Biochemist: The target is the molybdopterin synthase sulfur carrier subunit from Actinomycetes: MVDVTGISVRYFAAAADAAGCTKETLDLPATADLGQVKDLLLAKYGPGMQQVLSVSAFLVDSELTRDLTRTAGAQVDVLPPFAGG

The starting nanobody, numbered sequentially like the target, is: EVQVVESGGGLVQPGGSLRLSCAASGFSSDAKIRGFGWYRQAPGNQHERVAIIFAGGDTEYPDSVKGRFTISRDNAKNTGYLQMNSLKSEDTAVYYCATILLDSDDVIRQYWGQGTQVTVSS

Modelled complex:
Amino acid sequence: MVDVTGISVRYFAAAADAAGCTKETLDLPATADLGQVKDLLLAKYGPGMQQVLSVSAFLVDSELTRDLTRTAGAQVDVLPPFAGG
Amino acid sequence: EVQVVESGGGLVQPGGSLRLSCAASGFSSDAKIRGFGWYRQAPGNQHERVAIIFAGGDTEYPDSVKGRFTISRDNAKNTGYLQMNSLKSEDTAVYYCATILLDSDDVIRQYWGQGTQVTVSS
């Protein structure tokens, strides 16, 4: 049951709080860029997620990036700065 | 079946204006429109996002169109609009609307139209 589309997103720290979950699959092809991922997250979760994403980086292929033109691939992690505790 | 239909494209001279419309229909009464995005593609180029408006009213534009393009929406008509002013030859492209829906299964999705041609030519 591998979807024809789908980007697995994992949410860490404040990103998980804003999403109300630790992971989900977005209905986007893996060839979509991180800008499209961001657009859907903002559309779904609104201003709380906008605040989190403004200070977050994405982890794609084991690399941290803020470049929204980067292709997302099959899995994207949303990594805000950790506030300890 | 969700449908997204663009209209308003055409041929215009440099410096002219066009207004594109994006009508969304066929979605469940439980689904919610969470945004409209406009993208464009010229032959041989990759897609470029040119505007997005979210349900809360926030908008984003790349520098290439900022100040010239304005995105808006009419919630009663489930329609997004792109006002394009001061058009330049480099704006020539097929313009695609993406309607962003939070579907009844709580999955956020983009639904794309077929595109409308905008040609800016002297």

Structural biologist: Every structure and outcome here is a computed prediction, and none comes from a measurement.

Biochemist: What happens with R34I and F54M in the binder?

Structural biologist: R34, in CDR1, rests on target A43 and hydrogen-bonds to its backbone, while F54, in CDR2, covers D39, L42 and A43 on that target helix. The pair is predicted to be tolerated, without a gain, so the starting design remains the parent. I34 touches target A43 and K44, and M54 reaches L42, G46 and Q50. New packing may offset the lost hydrogen bond.

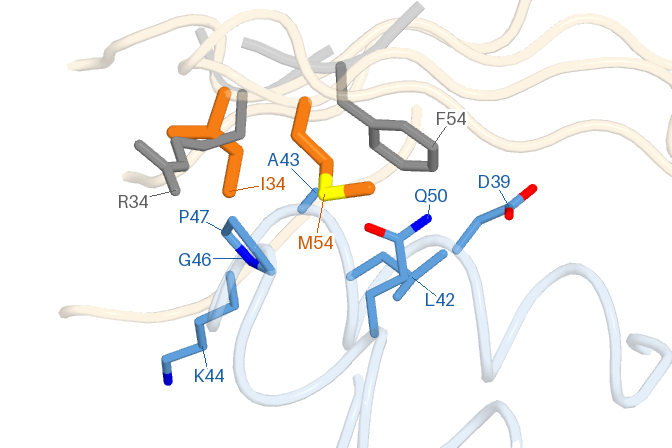
R34I and F54M near target L42, A43, K44 and Q50, with old side chains gray, new ones orange and target residues blue. In every panel, a dashed line is a polar contact in that particular model; the discussion ignores those that don't recur across predictions.

Biochemist: And R34N with I108W?

Structural biologist: Besides R34's bond to target A43, this alters CDR3's I108, which lies against target L40, A43 and K44. Predicted affinity falls sharply, and no reliable binding arrangement emerges. Asparagine may be too short for the bond, or tryptophan too bulky for the site.

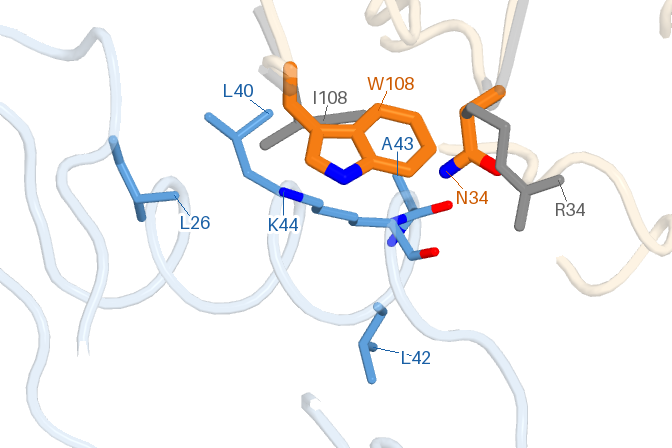
R34N and I108W laid onto the parent's pose, near target L40, A43 and K44.

Biochemist: What about L102D and D106G?

Structural biologist: Both CDR3 residues meet target K44, L102 by packing and D106 through a backbone hydrogen bond. The variant is predicted to be very damaging and cannot be placed with confidence. Aspartate removes a nonpolar contact, and glycine may loosen the loop.

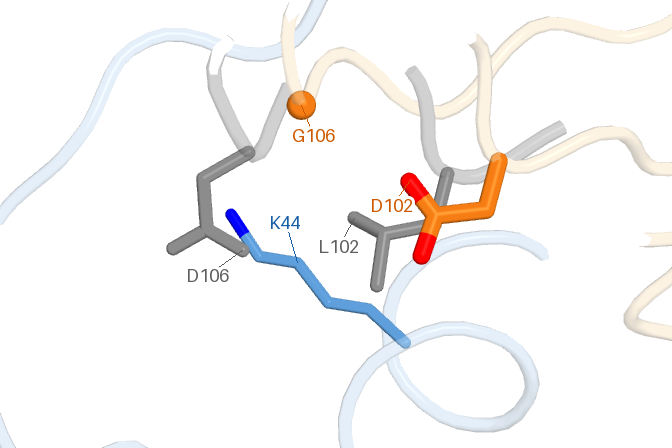
L102D and D106G beside target K44.

Biochemist: How do I52Y and E60D fare?

Structural biologist: In CDR2, I52 touches target D39, and E60 sits near that same negative charge. Predicted binding is weaker. The nanobody docks differently, with Y52 on target A13, A16 and T22, and D60 hydrogen-bonded to T22. Perhaps tyrosine does not fit the original interface.

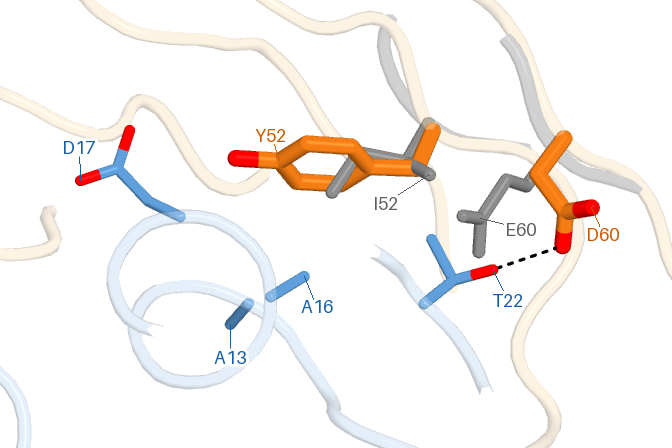
I52Y and E60D near target A13, A16 and T22, with the parent laid onto the new pose.

Biochemist: What do I100F and D106N do?

Structural biologist: I100, in CDR3, contacts target L40 and A43, and D106 has its backbone bond to target K44. Together the substitutions are predicted to improve binding, and this variant becomes the parent. F100 also reaches target D39, which binder F54 gives up, while N106 keeps the backbone bond. The ring probably covers the helix more fully, though removing aspartate's charge could also contribute.

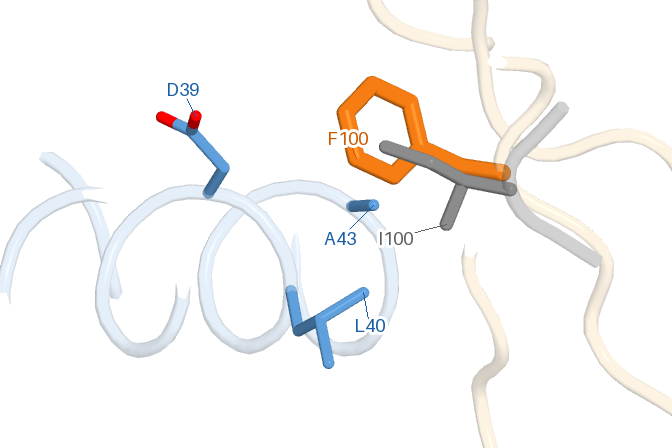
I100F against target D39, L40 and A43.

Biochemist: Suppose E60D is combined with F100I?

Structural biologist: In this parent, E60 hydrogen-bonds to target Q50, and F100 spans target D39, L40 and A43. The variant is inferior by the score. D60 has no stable partner, and I100 misses target D39, so both side chains may simply lack reach.

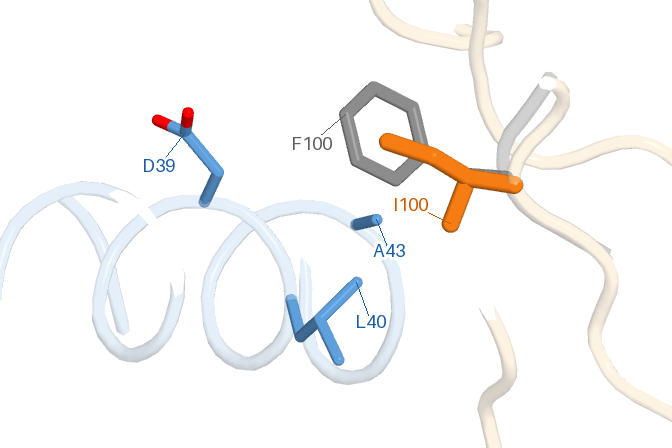
F100I beside target D39, L40 and A43.

Biochemist: What about two leucines, R34L and F54L?

Structural biologist: R34 bonds to target A43, and F54 lies on target L42 and A43. Predicted binding is much weaker, with no dependable pose. Leucine cannot supply arginine's hydrogen bond, but neither can the isoleucine tolerated earlier, so side-chain shape or the accompanying substitution may matter.

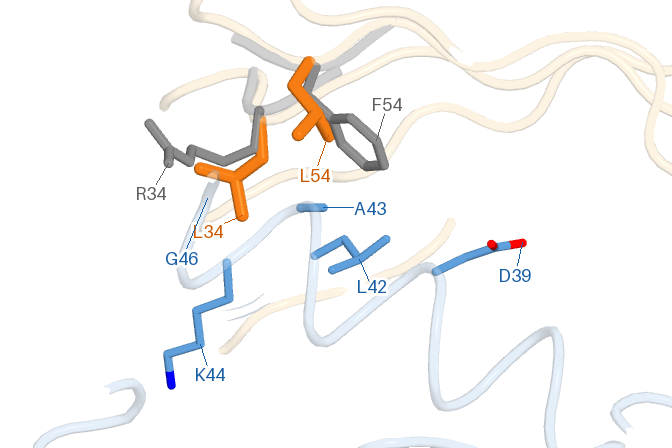
R34L and F54L laid onto the parent's pose, near target L42, A43 and K44.

Biochemist: And F54Y with R109H?

Structural biologist: F54 touches target L42 and A43, while CDR3's R109 forms a salt bridge with D27 in a target loop. This pair is predicted to impair binding. Y54 keeps the same partners, but H109 replaces the salt bridge with a hydrogen bond. Histidine is mostly neutral, which plausibly suits the aspartate less.

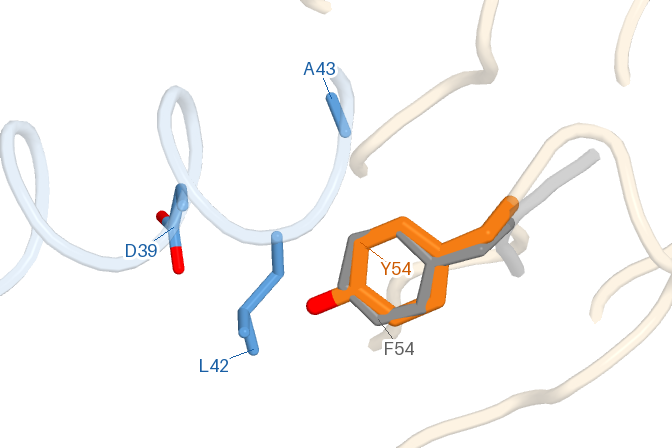
F54Y near target D39, L42 and A43.

Biochemist: How does N106D with R109K compare?

Structural biologist: N106 makes the backbone bond to target K44, and R109 pairs with target D27. Predicted affinity falls. Both interactions survive in the variant, so the contacts do not explain the loss.

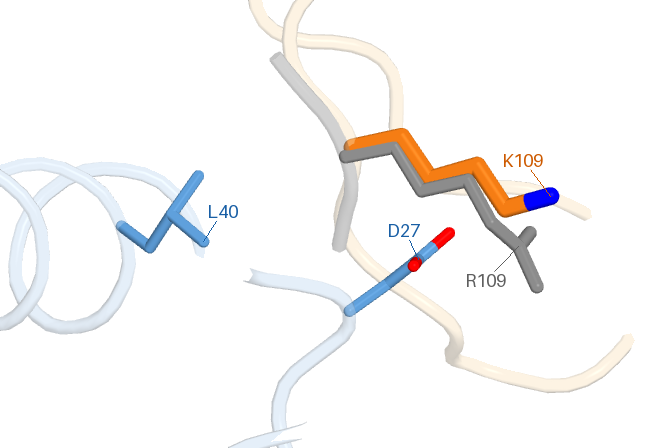
R109K near target D27 and L40.

Biochemist: What comes of R34D and F100Y?

Structural biologist: R34 and F100 share target A43, and the ring also covers target D39 and L40. The variant is far inferior by the score, and its placement is uncertain. I suspect aspartate, which reverses arginine's charge and cannot donate its hydrogen bond, but the pair does not separate the two effects.

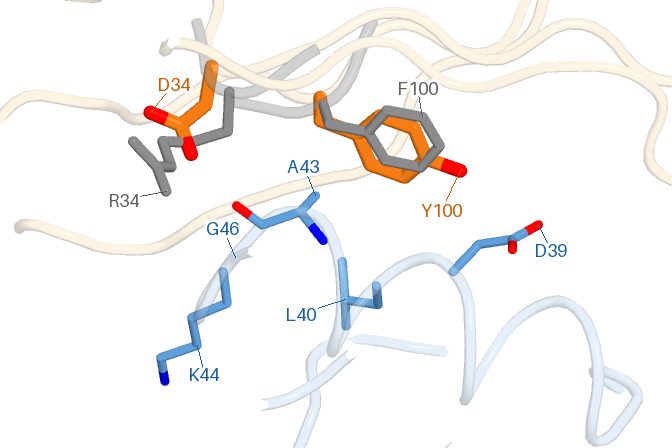
R34D and F100Y near target D39, L40, A43 and K44.

Biochemist: And F54Y alongside R109Y?

Structural biologist: Again F54 starts on target L42 and A43, and R109 on target D27. Predicted binding weakens. Y54 retains only L42, and Y109 touches D27 without a salt bridge. Binder E60 gains a salt bridge to target K38, apparently too little compensation.

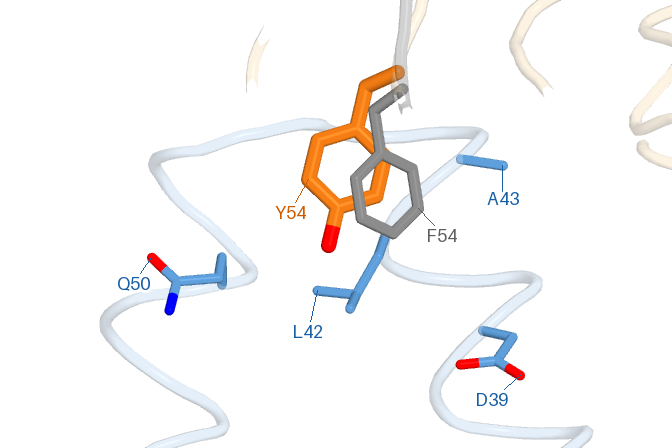
F54Y among target D39, L42, A43 and Q50.

Biochemist: What happens with F54I and V107T?

Structural biologist: F54 sits on target L42 and A43, whereas CDR3's V107 only grazes target D27. The pair is predicted to be advantageous and is carried forward. I54 contacts target L42 and the following loop at G46 and P47, while T107 stays peripheral. Binder I52 gains target L42, binder D58 meets P47, and binder T59 makes a backbone hydrogen bond to Q50. The smaller residue at 54 may let CDR2 settle closer, although its effect is not isolated.

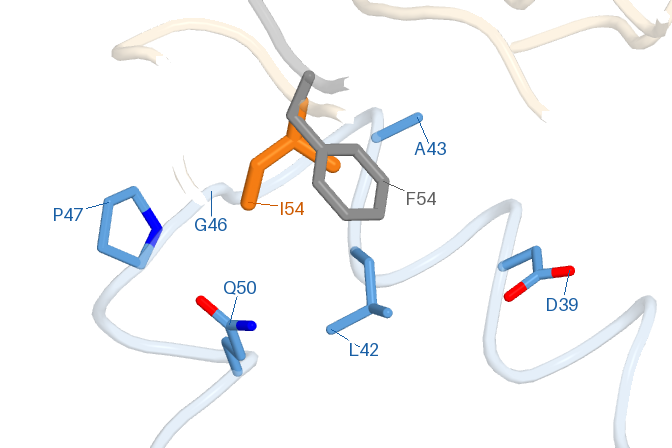
F54I near target L42, A43, G46 and P47.

Biochemist: What about I108L and Q110D?

Structural biologist: Both CDR3 residues lean on target L40, and I108 also touches target A43 and K44. Predicted affinity drops steeply, leaving no trustworthy pose. Leucine's different branching may fit poorly, and aspartate would put a charge beside a hydrophobic patch.

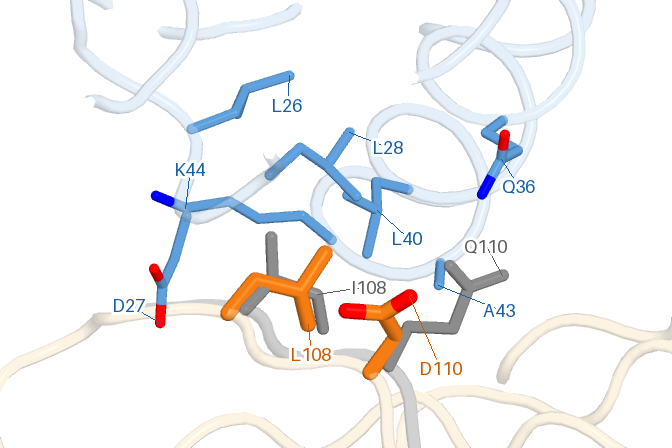
I108L and Q110D near target Q36, L40, A43 and K44.

Biochemist: And I108L paired with R34L?

Structural biologist: I108 has those same contacts, and R34 now hydrogen-bonds to the backbones of both target A43 and K44. This is predicted to be severely damaging. No convincing complex forms in the prediction, possibly because two contacts with one stretch of helix are disturbed together.

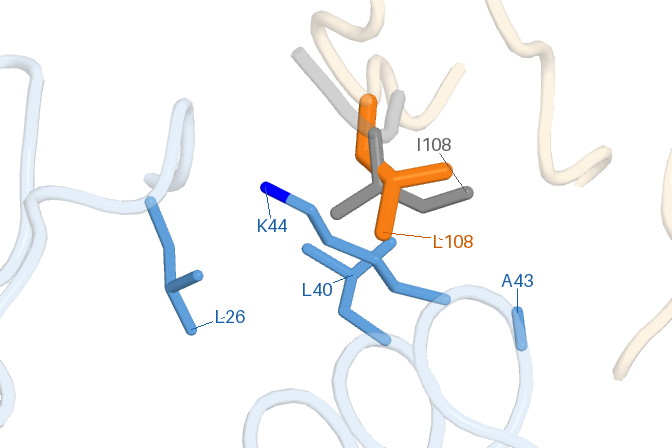
I108L near target L26, L40, A43 and K44.

Biochemist: How do D58E and F100Y fare?

Structural biologist: D58, in CDR2, touches target P47, and F100 covers target D39, L40 and A43. Predicted affinity rises, making this the parent. Both new residues keep those partners, while the binder's framework adds contacts, Y39 with target Q36 and R49 with target L68. A subtle adjustment of the fit may be responsible. Tyrosine is evidently acceptable here, which strengthens the suspicion against R34D earlier.

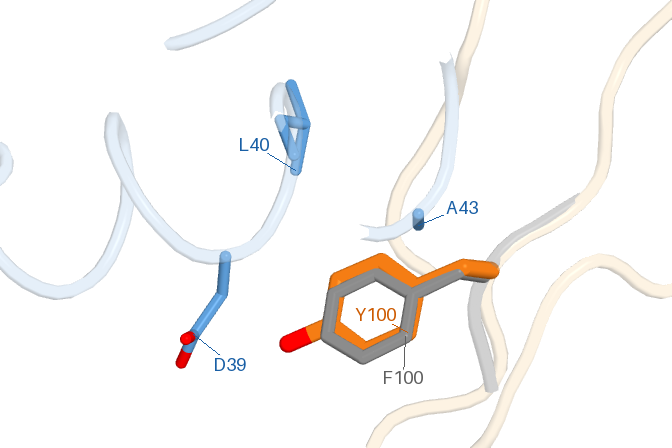
F100Y against target D39, L40 and A43.

Biochemist: What follows from R34G and I52V?

Structural biologist: R34 holds the target backbone at A43 and K44, and I52 contacts target D39 and L42. The substitutions are predicted to impair binding greatly. G34 scarcely reaches A43, and V52 loses L42. Binder L102 and Q110 also lose their packing on target K44 and L40, suggesting that trimming these side chains loosens the wider interface.

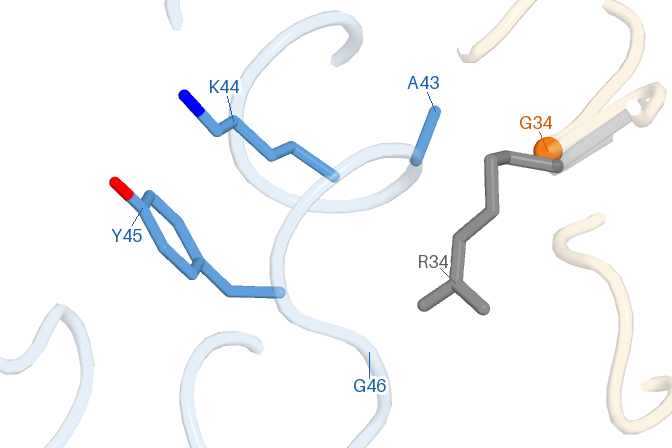
R34G near target A43, K44, Y45 and G46.

Biochemist: And I54T with T59N?

Structural biologist: I54 lies against target L42, G46 and P47, and T59 has its backbone bond to target Q50. Predicted binding is essentially unchanged, and the parent stays. T54 keeps only L42, and N59 preserves the bond, which needs no particular side chain. New packing by binder E58 on target Q50 and binder E60 on target L42 may compensate.

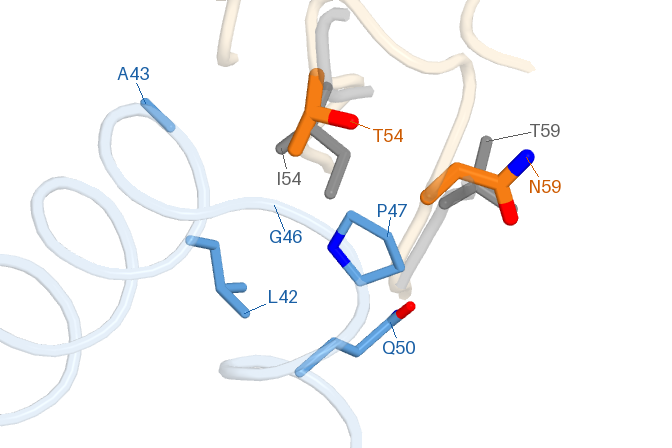
I54T and T59N near target L42, G46, P47 and Q50.

Biochemist: What about R34D with N106D?

Structural biologist: R34 bonds to target A43 and K44, and N106 to K44 as well. Predicted binding is far weaker. D106 keeps its backbone bond, but D34 merely touches A43, and the framework loses packing on target G35, Q36 and L68. Backbone carbonyls at the end of a helix generally favor a positive hydrogen-bond donor, so aspartate is probably a poor match.

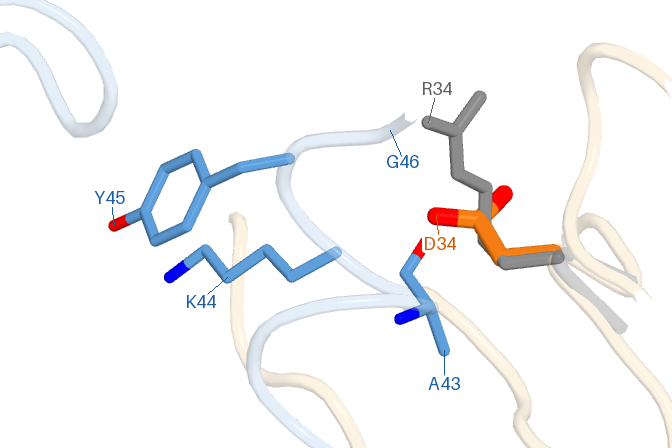
R34D beside target A43, K44, Y45 and G46.

Biochemist: And I54W with L102E?

Structural biologist: I54 fits against target L42, G46 and P47, and L102 rests on target K44. The pair is predicted to be highly damaging, with no well-defined pose. Tryptophan may crowd CDR2. Also, both variants with an acid at 102 fare badly, hinting that this position needs nonpolar packing more than a charge opposite to the lysine's.

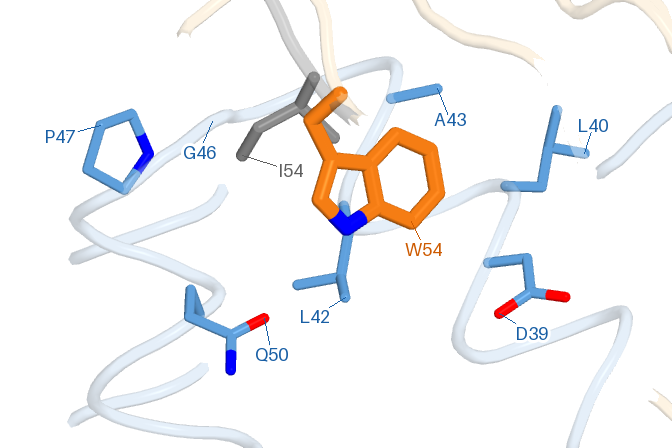
I54W near target L42, A43, G46 and P47.

Biochemist: Which design comes out best overall?

Structural biologist: The one carrying F54I, D58E, I100Y, D106N and V107T. It is far superior to the start by the score, and its interface is predicted with confidence. Its sequence is: EVQVVESGGGLVQPGGSLRLSCAASGFSSDAKIRGFGWYRQAPGNQHERVAIIIAGGETEYPDSVKGRFTISRDNAKNTGYLQMNSLKSEDTAVYYCATYLLDSDNTIRQYWGQGTQVTVSS

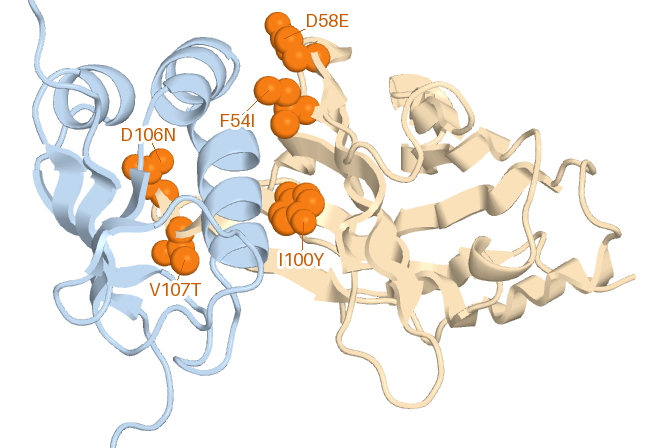
The final complex, with the target pale blue, the binder pale orange and side chains that differ from the start as orange spheres.

Biochemist: So what does this target want from a binder?

Structural biologist: The predictions favor covering the target helix around D39, L40, L42 and A43 with closely fitting, largely nonpolar side chains. In the binder, that means an aromatic ring at 100, isoleucines at 52 and 108, leucine at 102 against target K44, and a modest-sized residue such as isoleucine or threonine at 54.

Around that patch they favor polar anchors. Binder R34 bonds to the helix's terminal backbone, framework Y39 and R49 engage target D39, binder E60 reaches target K38 and Q50, and binder R109 pairs with target D27. Binder N106 and T59 add backbone bonds, and binder Q110 bonds to target Q36.

They disfavor tryptophan at binder position 54 or 108, tyrosine at 52, acids at 34, 102 or 110, shortening E60, and replacing R109 or R34, although R34I is tolerated alongside F54M. Even the conservative I108L appears only in much inferior variants. Because the substitutions all come in pairs, each single-position preference remains an inference.